Scientist: The target is the calponin-homology domain of the uncharacterized Schizosaccharomyces pombe protein C17D1.07c: LCSVHEAKKWLEEETNNEYQNLDDFVDALVNGKVLCQLAFKYYPKLASNWKPRYQISERNTVYLNAFFHFLDFIGMFTPFRFETKDLVRRFNIPKVIYCLHALSYLL

The starting binder is a nanobody: EVQLVESGGGVVQPGGSLRLSCAASGFPFFLLNMYWYRQAAGIERELIASIGNFDETSYVDSVKGRFTISRDNSENTMYLQMNSLRAEDTGLYYCATRRLRGGRRLDVWGQGTLVTVSS

Structure prediction before any mutation:
């Protein structure tokens, strides 16, 4: 029942973004910005101490680290988590999508 | 519901400056991509500047180098600093944003603020 298309629609509405197709959606996930936006939406204290001017270097890592901190904050169950390489290297995109589906139930 | 309120319009001489503000409410501001449009008499509204969620900016050629868009997420406010104003900049200035809701794109507009560049 949980598809990439359903995860895309959910995340687009949660973060007020729109992606033309699934490839653009996955590219946006790799970028890390949309996951960071989701984290800031549901954990505003994380956002209050985070400065956009740090976008100069290694943006994907910085954005993903904020998202992973958010997962720690909500106590995301380990089997629903993914690692940086799963996404950034596209080693296991299905695992990333699985995490998003788990989040859609929790949030 | 997103609500947008512009302010800062007025009358100014050619070469002068104005700073417009757009206060937003009803949705997390940092998730909004924000736009400035202007409308001169007898002309359709035109997009003149945009600023994204992570402060990425874009301008039309006619204002590039003269206008600066910015945002302050702590104040839920977008700004347009207008320098070196010309008579052709006269018009009604609108802030706008776009919501994605139920798979549909919904445009939200402010009421507009009038800028008049005299003679």
């Amino acid at each position: 029942l949980c598809s990439v298309h359903e995860a895309k629609k959910w995340l687009e509405e949660e973060t007020n973004n729109e992606y033309q197709n699934l490839d653009d959606f996955v590219d946006a996930l790799v970028n890390g910005k949309v996951l960071c936006q989701l984290a800031f939406k549901y954990y505003p204290k994380l956002a209050s101490n985070w400065k956009p001017r740090y976008q100069i270097s290694e943006r994907n890592t910085v954005y993903l680290n904020a998202f992973f901190h958010f997962l720690d904050f909500i106590g995301m169950f380990t089997p629903f988590r993914f690692e940086t390489k799963d996404l950034v290297r596209r080693f296991n995109i299905p695992k990333v999508i699985y995490c998003l589906h788990a989040l859609s139930y929790l949030l | 519901e997103v609500q947008l309120v512009e302010s800062g319009g007025g009358v100014v001489q050619p070469g002068g400056s104005l700073r417009l503000s757009c206060a937003a409410s009803g949705f997390p501001f940092f998730l909004l991509n924000m736009y400035w449009y202007r409308q001169a008499a007898g002309i359709e509204r035109e997009l003149i500047a945009s600023i994204g969620n992570f402060d990425e900016t874009s301008y039309v050629d006619s204002v590039k180098g003269r206008f600066t868009i910015s945002r302050d997420n702590s104040e839920n406010t977008m700004y347009l600093q207008m320098n070196s104003l010309r008579a052709e900049d006269t018009g009604l200035y609108y802030c706008a944003t776009r919501r994605l809701r139920g798979g549909r794109r919904l445009d939200v507009w402010g009421q507009g603020t009038l800028v008049t560049v005299s003679s």

Where do they meet?

Colleague: All structures and outcomes here are computed, not measured, so real binding may differ. Numbering is sequential along each chain, with no antibody scheme. The binder's F30, L31 and F54 cover a helical patch including target Q37, F40 and K41. Its CDR3 follows target E12 to E18, with backbone hydrogen bonds to N16.

Scientist: What does R99E do in the binder's CDR3?

Colleague: It scores far below the starting design. R99 only grazes target N16, yet glutamate leaves no reliable pose. A negative charge may be repelled by this acidic stretch of the target.

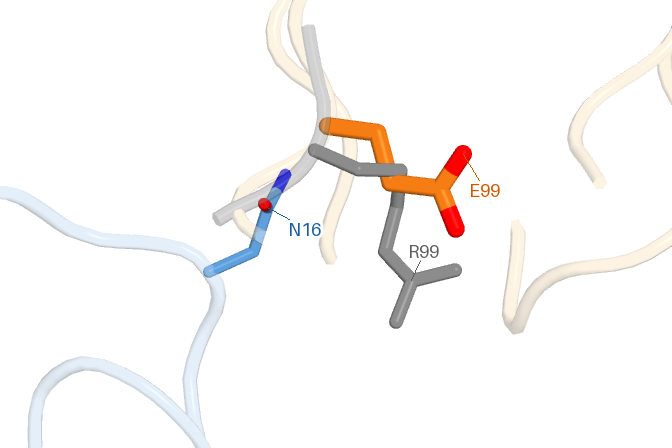
R99E beside target N16, with the old side chain gray, the new one orange and target residues blue. Here and below, any dashes link polar atoms that lie close in one sampled model; the discussion ignores those that don't recur across predictions.

Scientist: And L31W in CDR1?

Colleague: Predicted binding is sharply reduced. Leucine nestles against target T15, Q37 and K41, whereas the tryptophan variant cannot be placed with confidence. The indole is probably too bulky.

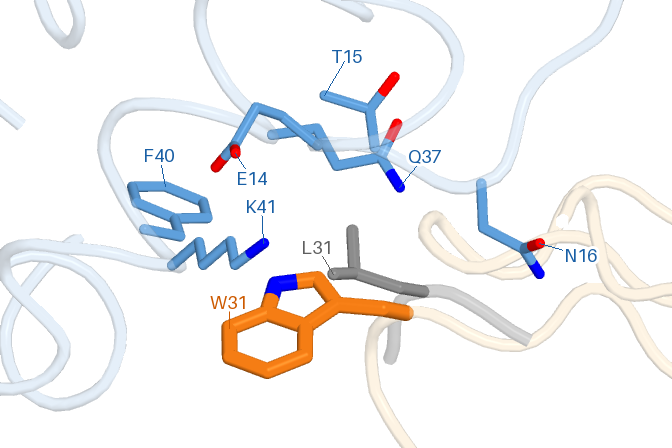
L31W with target E14, T15, N16, Q37, F40 and K41.

Scientist: How does R99N fare?

Colleague: It is computed to be strongly unfavorable. The light touch on target N16 gives way to an uncertain pose. Asparagine is neutral, so repulsion cannot explain both substitutions here; arginine's reach or positive charge may matter.

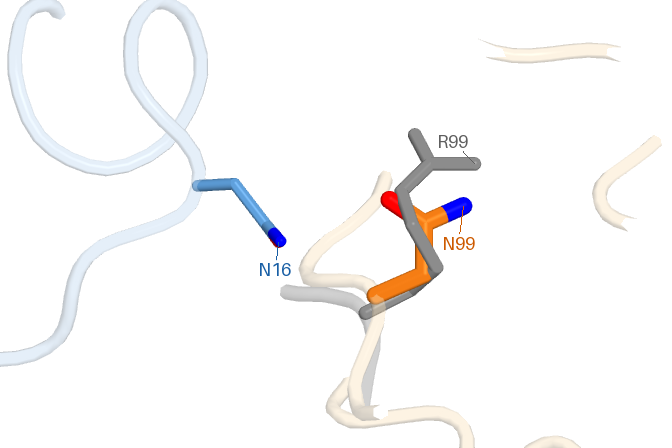
R99N beside target N16.

Scientist: What about F30D in CDR1?

Colleague: It is predicted to destabilize the complex greatly. The phenyl ring rests on target F40 and K41, while aspartate yields no dependable arrangement. Burying a charge against that aromatic surface is likely costly.

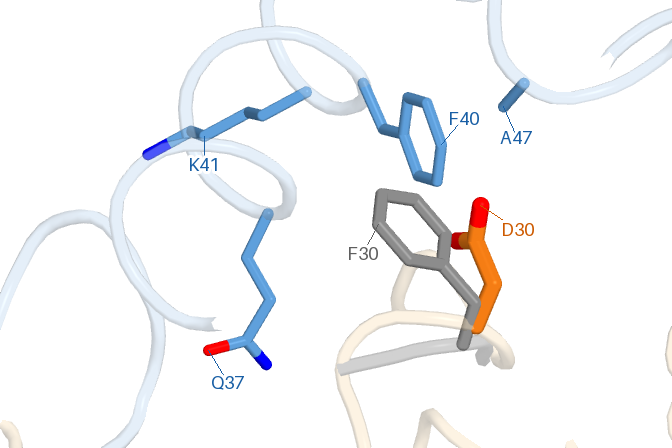
F30D with target Q37, F40, K41 and A47.

Scientist: And F30I?

Colleague: Predicted binding is improved, and this variant becomes the parent for further substitutions. Isoleucine keeps target F40 but gives up K41. Meanwhile binder F54 gains packing against target C36 and F40, and binder E56 forms a salt bridge with target K33. A smaller, uncharged residue may let CDR2 settle closer.

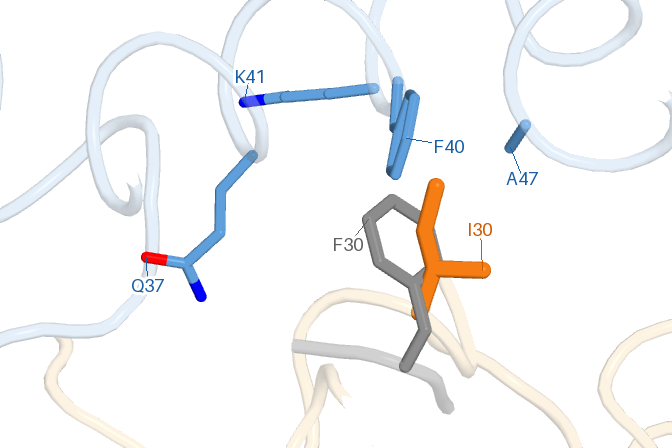
F30I with target Q37, F40, K41 and A47.

Scientist: What happens with F27H/R98T, spanning CDR1 and CDR3?

Colleague: The pair scores far below the parent. Both original residues engage target N16, F27 by packing and R98 by a backbone hydrogen bond, and the variant has no clear pose. Either substitution, or both, could be responsible.

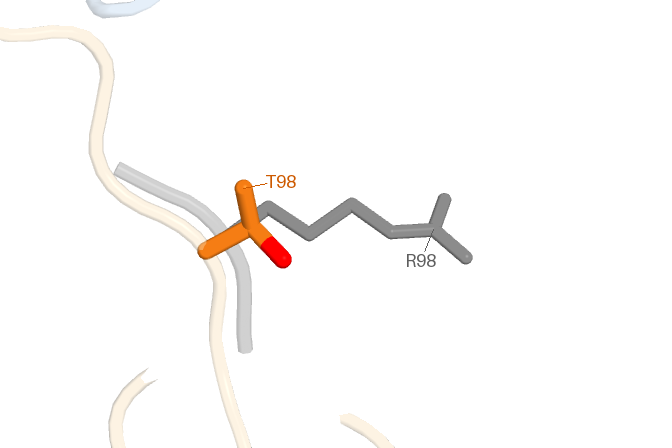
R98T, with no target residue close enough to be drawn.

Scientist: How does L31W behave with I30 in place?

Colleague: Again it is computed to be highly unfavorable. Leucine's packing on target T15, Q37 and K41 and its backbone bond to N16 have no reliable counterpart. A smaller neighbor apparently does not make room for tryptophan.

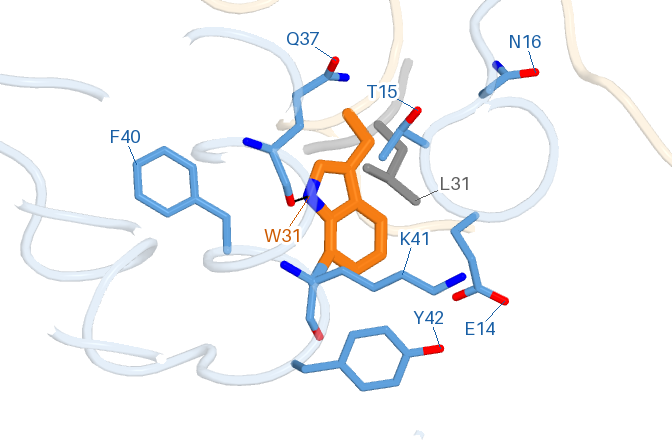
L31W with target T15, N16, Q37, F40, K41 and Y42 among the residues shown.

Scientist: What does N53T do in CDR2?

Colleague: It is predicted to stabilize the complex and joins I30 in the parent. Threonine retains the hydrogen bond to target Q37 and also packs against it, although binder L100 loses its packing on target E18. A hydroxyl beside a methyl group plausibly suits both glutamine's polar tip and its aliphatic stem.

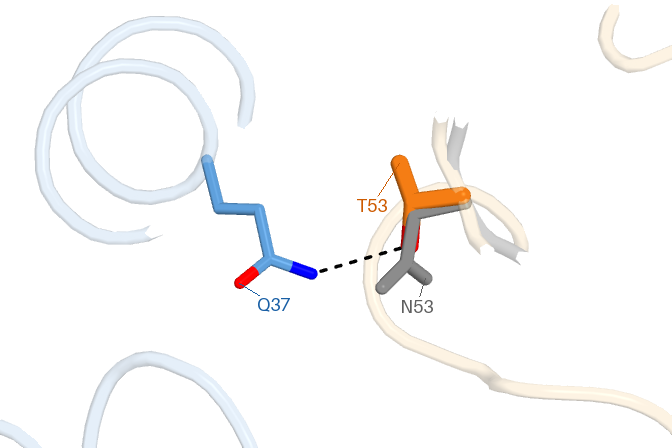
N53T beside target Q37.

Scientist: And L31F/F54W, in CDR1 and CDR2?

Colleague: Predicted binding is greatly reduced. In the parent, L31 lies against target T15, Q37 and K41, and F54 sits among target K33, C36, Q37, F40, W50 and Y63. Enlarging both leaves the pose unresolved, perhaps through crowding, though their effects cannot be separated.

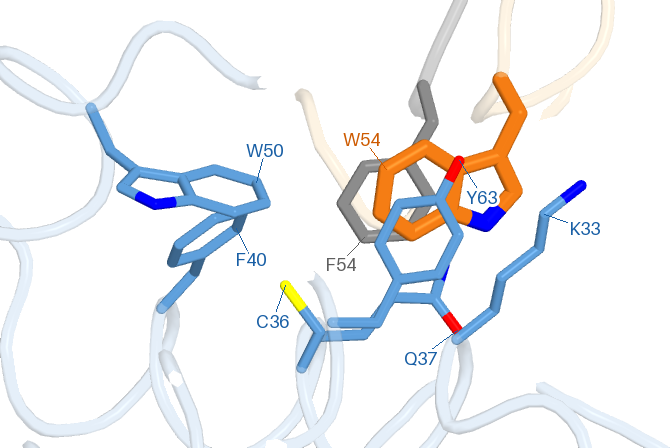
F54W with target K33, C36, Q37, F40, W50 and Y63.

Scientist: What about R105N in CDR3?

Colleague: It scores level with the parent, so R105 stays. Arginine, salt-bridged to target E18 at the start, only brushes it in this parent. Asparagine makes a hydrogen bond there, which may merely replace one to water.

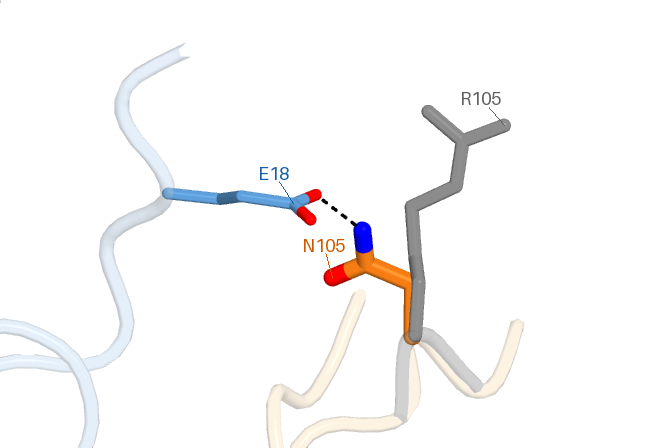
R105N beside target E18.

Scientist: And L100M, in the same loop?

Colleague: Predicted binding is essentially unchanged, and leucine is kept. Methionine trades packing on target E12 for N16, N17 and E18, while the backbone hydrogen bond to N16 persists. The main chain may count for more than the exact packing.

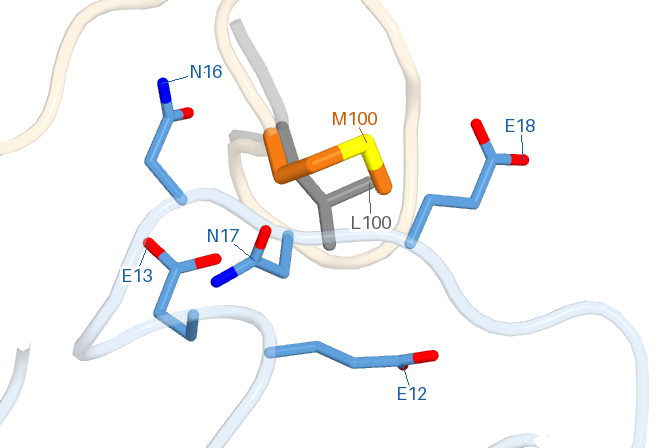
L100M with target E12, E13, N16, N17 and E18.

Scientist: How does L100P/R105S compare?

Colleague: It scores far below the parent. L100's contacts with target E12 and N16, and R105's slight contact with E18, give way to an unreliable pose. Proline restricts the backbone and lacks an amide hydrogen, so it could disrupt the bond to N16, but serine may contribute too.

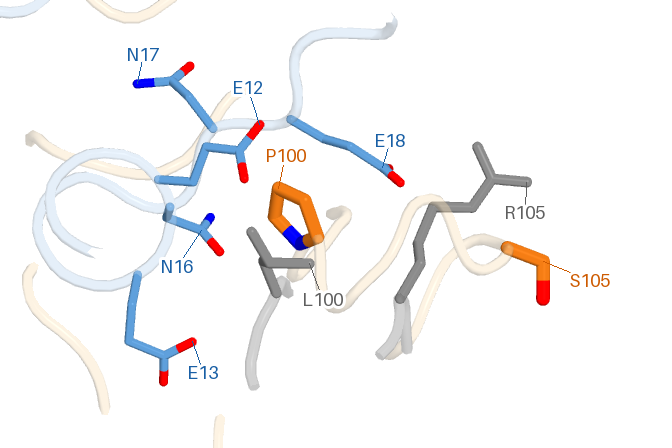
L100P/R105S laid onto the parent's pose, with target E12, E13, N16, N17 and E18.

Scientist: What does R101N do in CDR3?

Colleague: It is computed to be about neutral and is not carried forward. Both side chains only skim target E13, so there seems little to gain or lose.

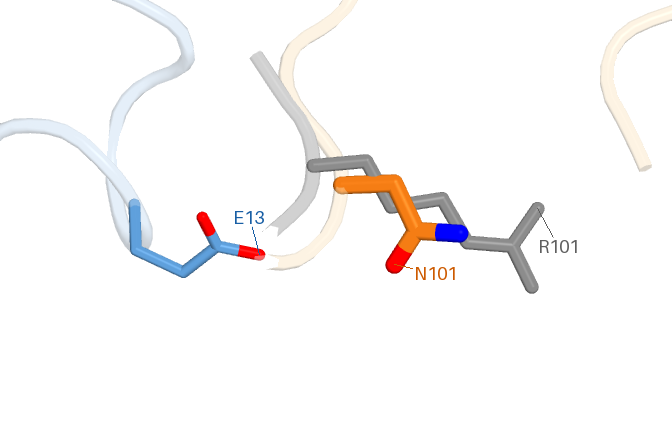
R101N beside target E13.

Scientist: And L32R in CDR1?

Colleague: That is predicted to destabilize the complex severely. Leucine hardly reaches target N16, yet arginine leaves no convincing pose. The contacts do not explain this; leucine might support the binder's own loops.

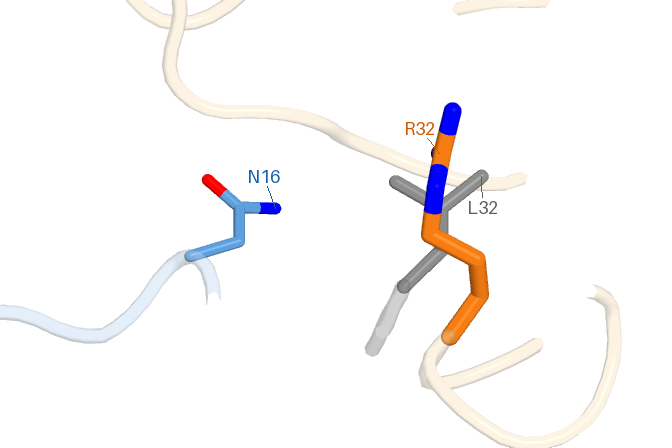
L32R beside target N16.

Scientist: What about I30Q/D55G, in CDR1 and CDR2?

Colleague: The pair scores above the parent, and both are kept. Glutamine still packs against target F40, adds a hydrogen bond to its backbone and reaches A47. D55 has no steady contact, while G55 lightly touches target P52. Binder N73, in the framework, gains a hydrogen bond to target A47's backbone, and binder L100 regains target E18. However, binder L31 loses its backbone bond to target N16, and binder E56 its salt bridge to target K33. Glutamine's bonding or glycine's flexibility could help, but neither is tested alone.

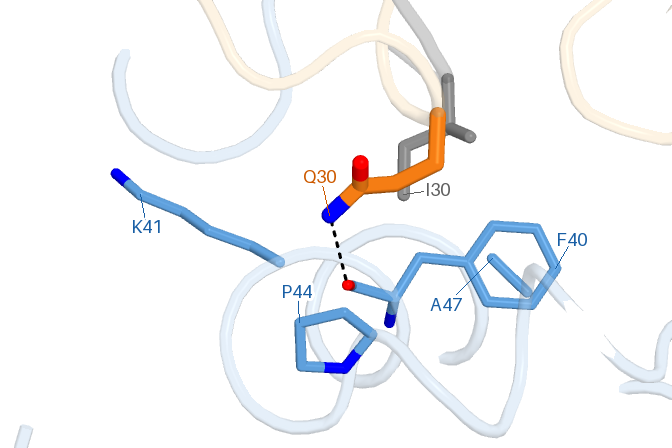
I30Q with target F40, K41, P44 and A47.

Scientist: And F54N in CDR2?

Colleague: Predicted binding is drastically reduced. Phenylalanine packs among target K33, C36, Q37, F40, W50 and Y63, with a backbone hydrogen bond to W50. Asparagine gives no trustworthy pose, probably because it is too small and polar for this aromatic-rich patch.

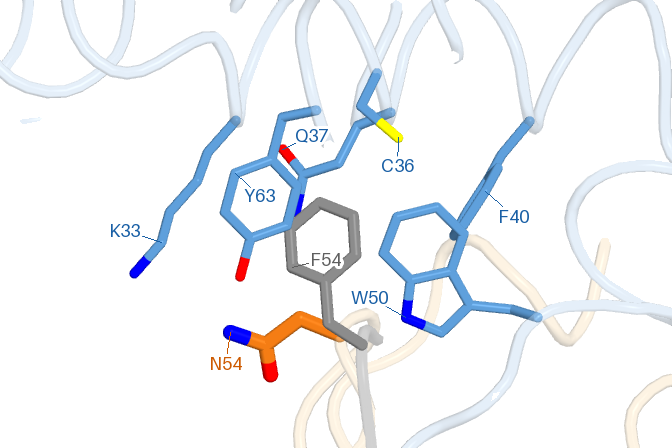
F54N laid onto the parent's pose, with target K33, C36, Q37, F40, W50 and Y63.

Scientist: Which design comes out best?

Colleague: The one carrying F30Q/N53T/D55G scores far above the start and has a confidently predicted interface: EVQLVESGGGVVQPGGSLRLSCAASGFPFQLLNMYWYRQAAGIERELIASIGTFGETSYVDSVKGRFTISRDNSENTMYLQMNSLRAEDTGLYYCATRRLRGGRRLDVWGQGTLVTVSS

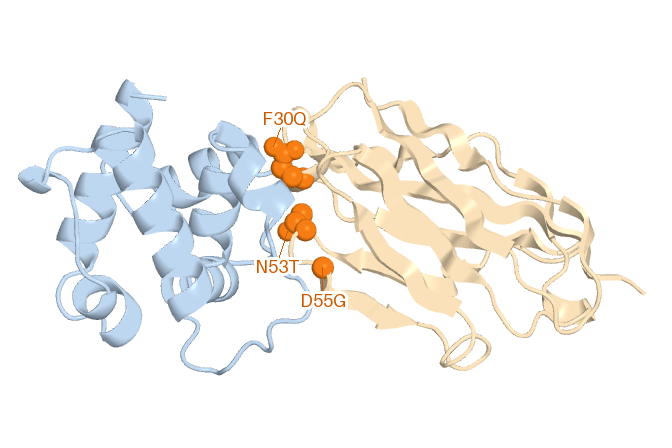
The final complex, with the target pale blue, the binder pale orange and side chains that differ from the start as orange spheres.

Scientist: So what does this target want from a binder?

Colleague: Against the helices, the predictions favor closely fitted hydrophobic residues: leucine at binder position 31 and phenylalanine at 54. Beside them, they favor uncharged side chains that both pack and hydrogen-bond: threonine at 53 against target Q37, and glutamine at 30 against target F40, in company with binder G55.

Around target N16, they favor keeping binder F27, the backbone bonds from R98 and L100, and R99, which hydrogen-bonds to N16 in the final model. The binder tolerates methionine at 100 and asparagine at 101 or 105.

The predictions argue against tryptophan at 31, enlarging 31 and 54 together, a small polar residue at 54, aspartate at 30 and probably proline at 100. They also warn that faint contact does not make a position free to change, as binder L32 and R99 illustrate.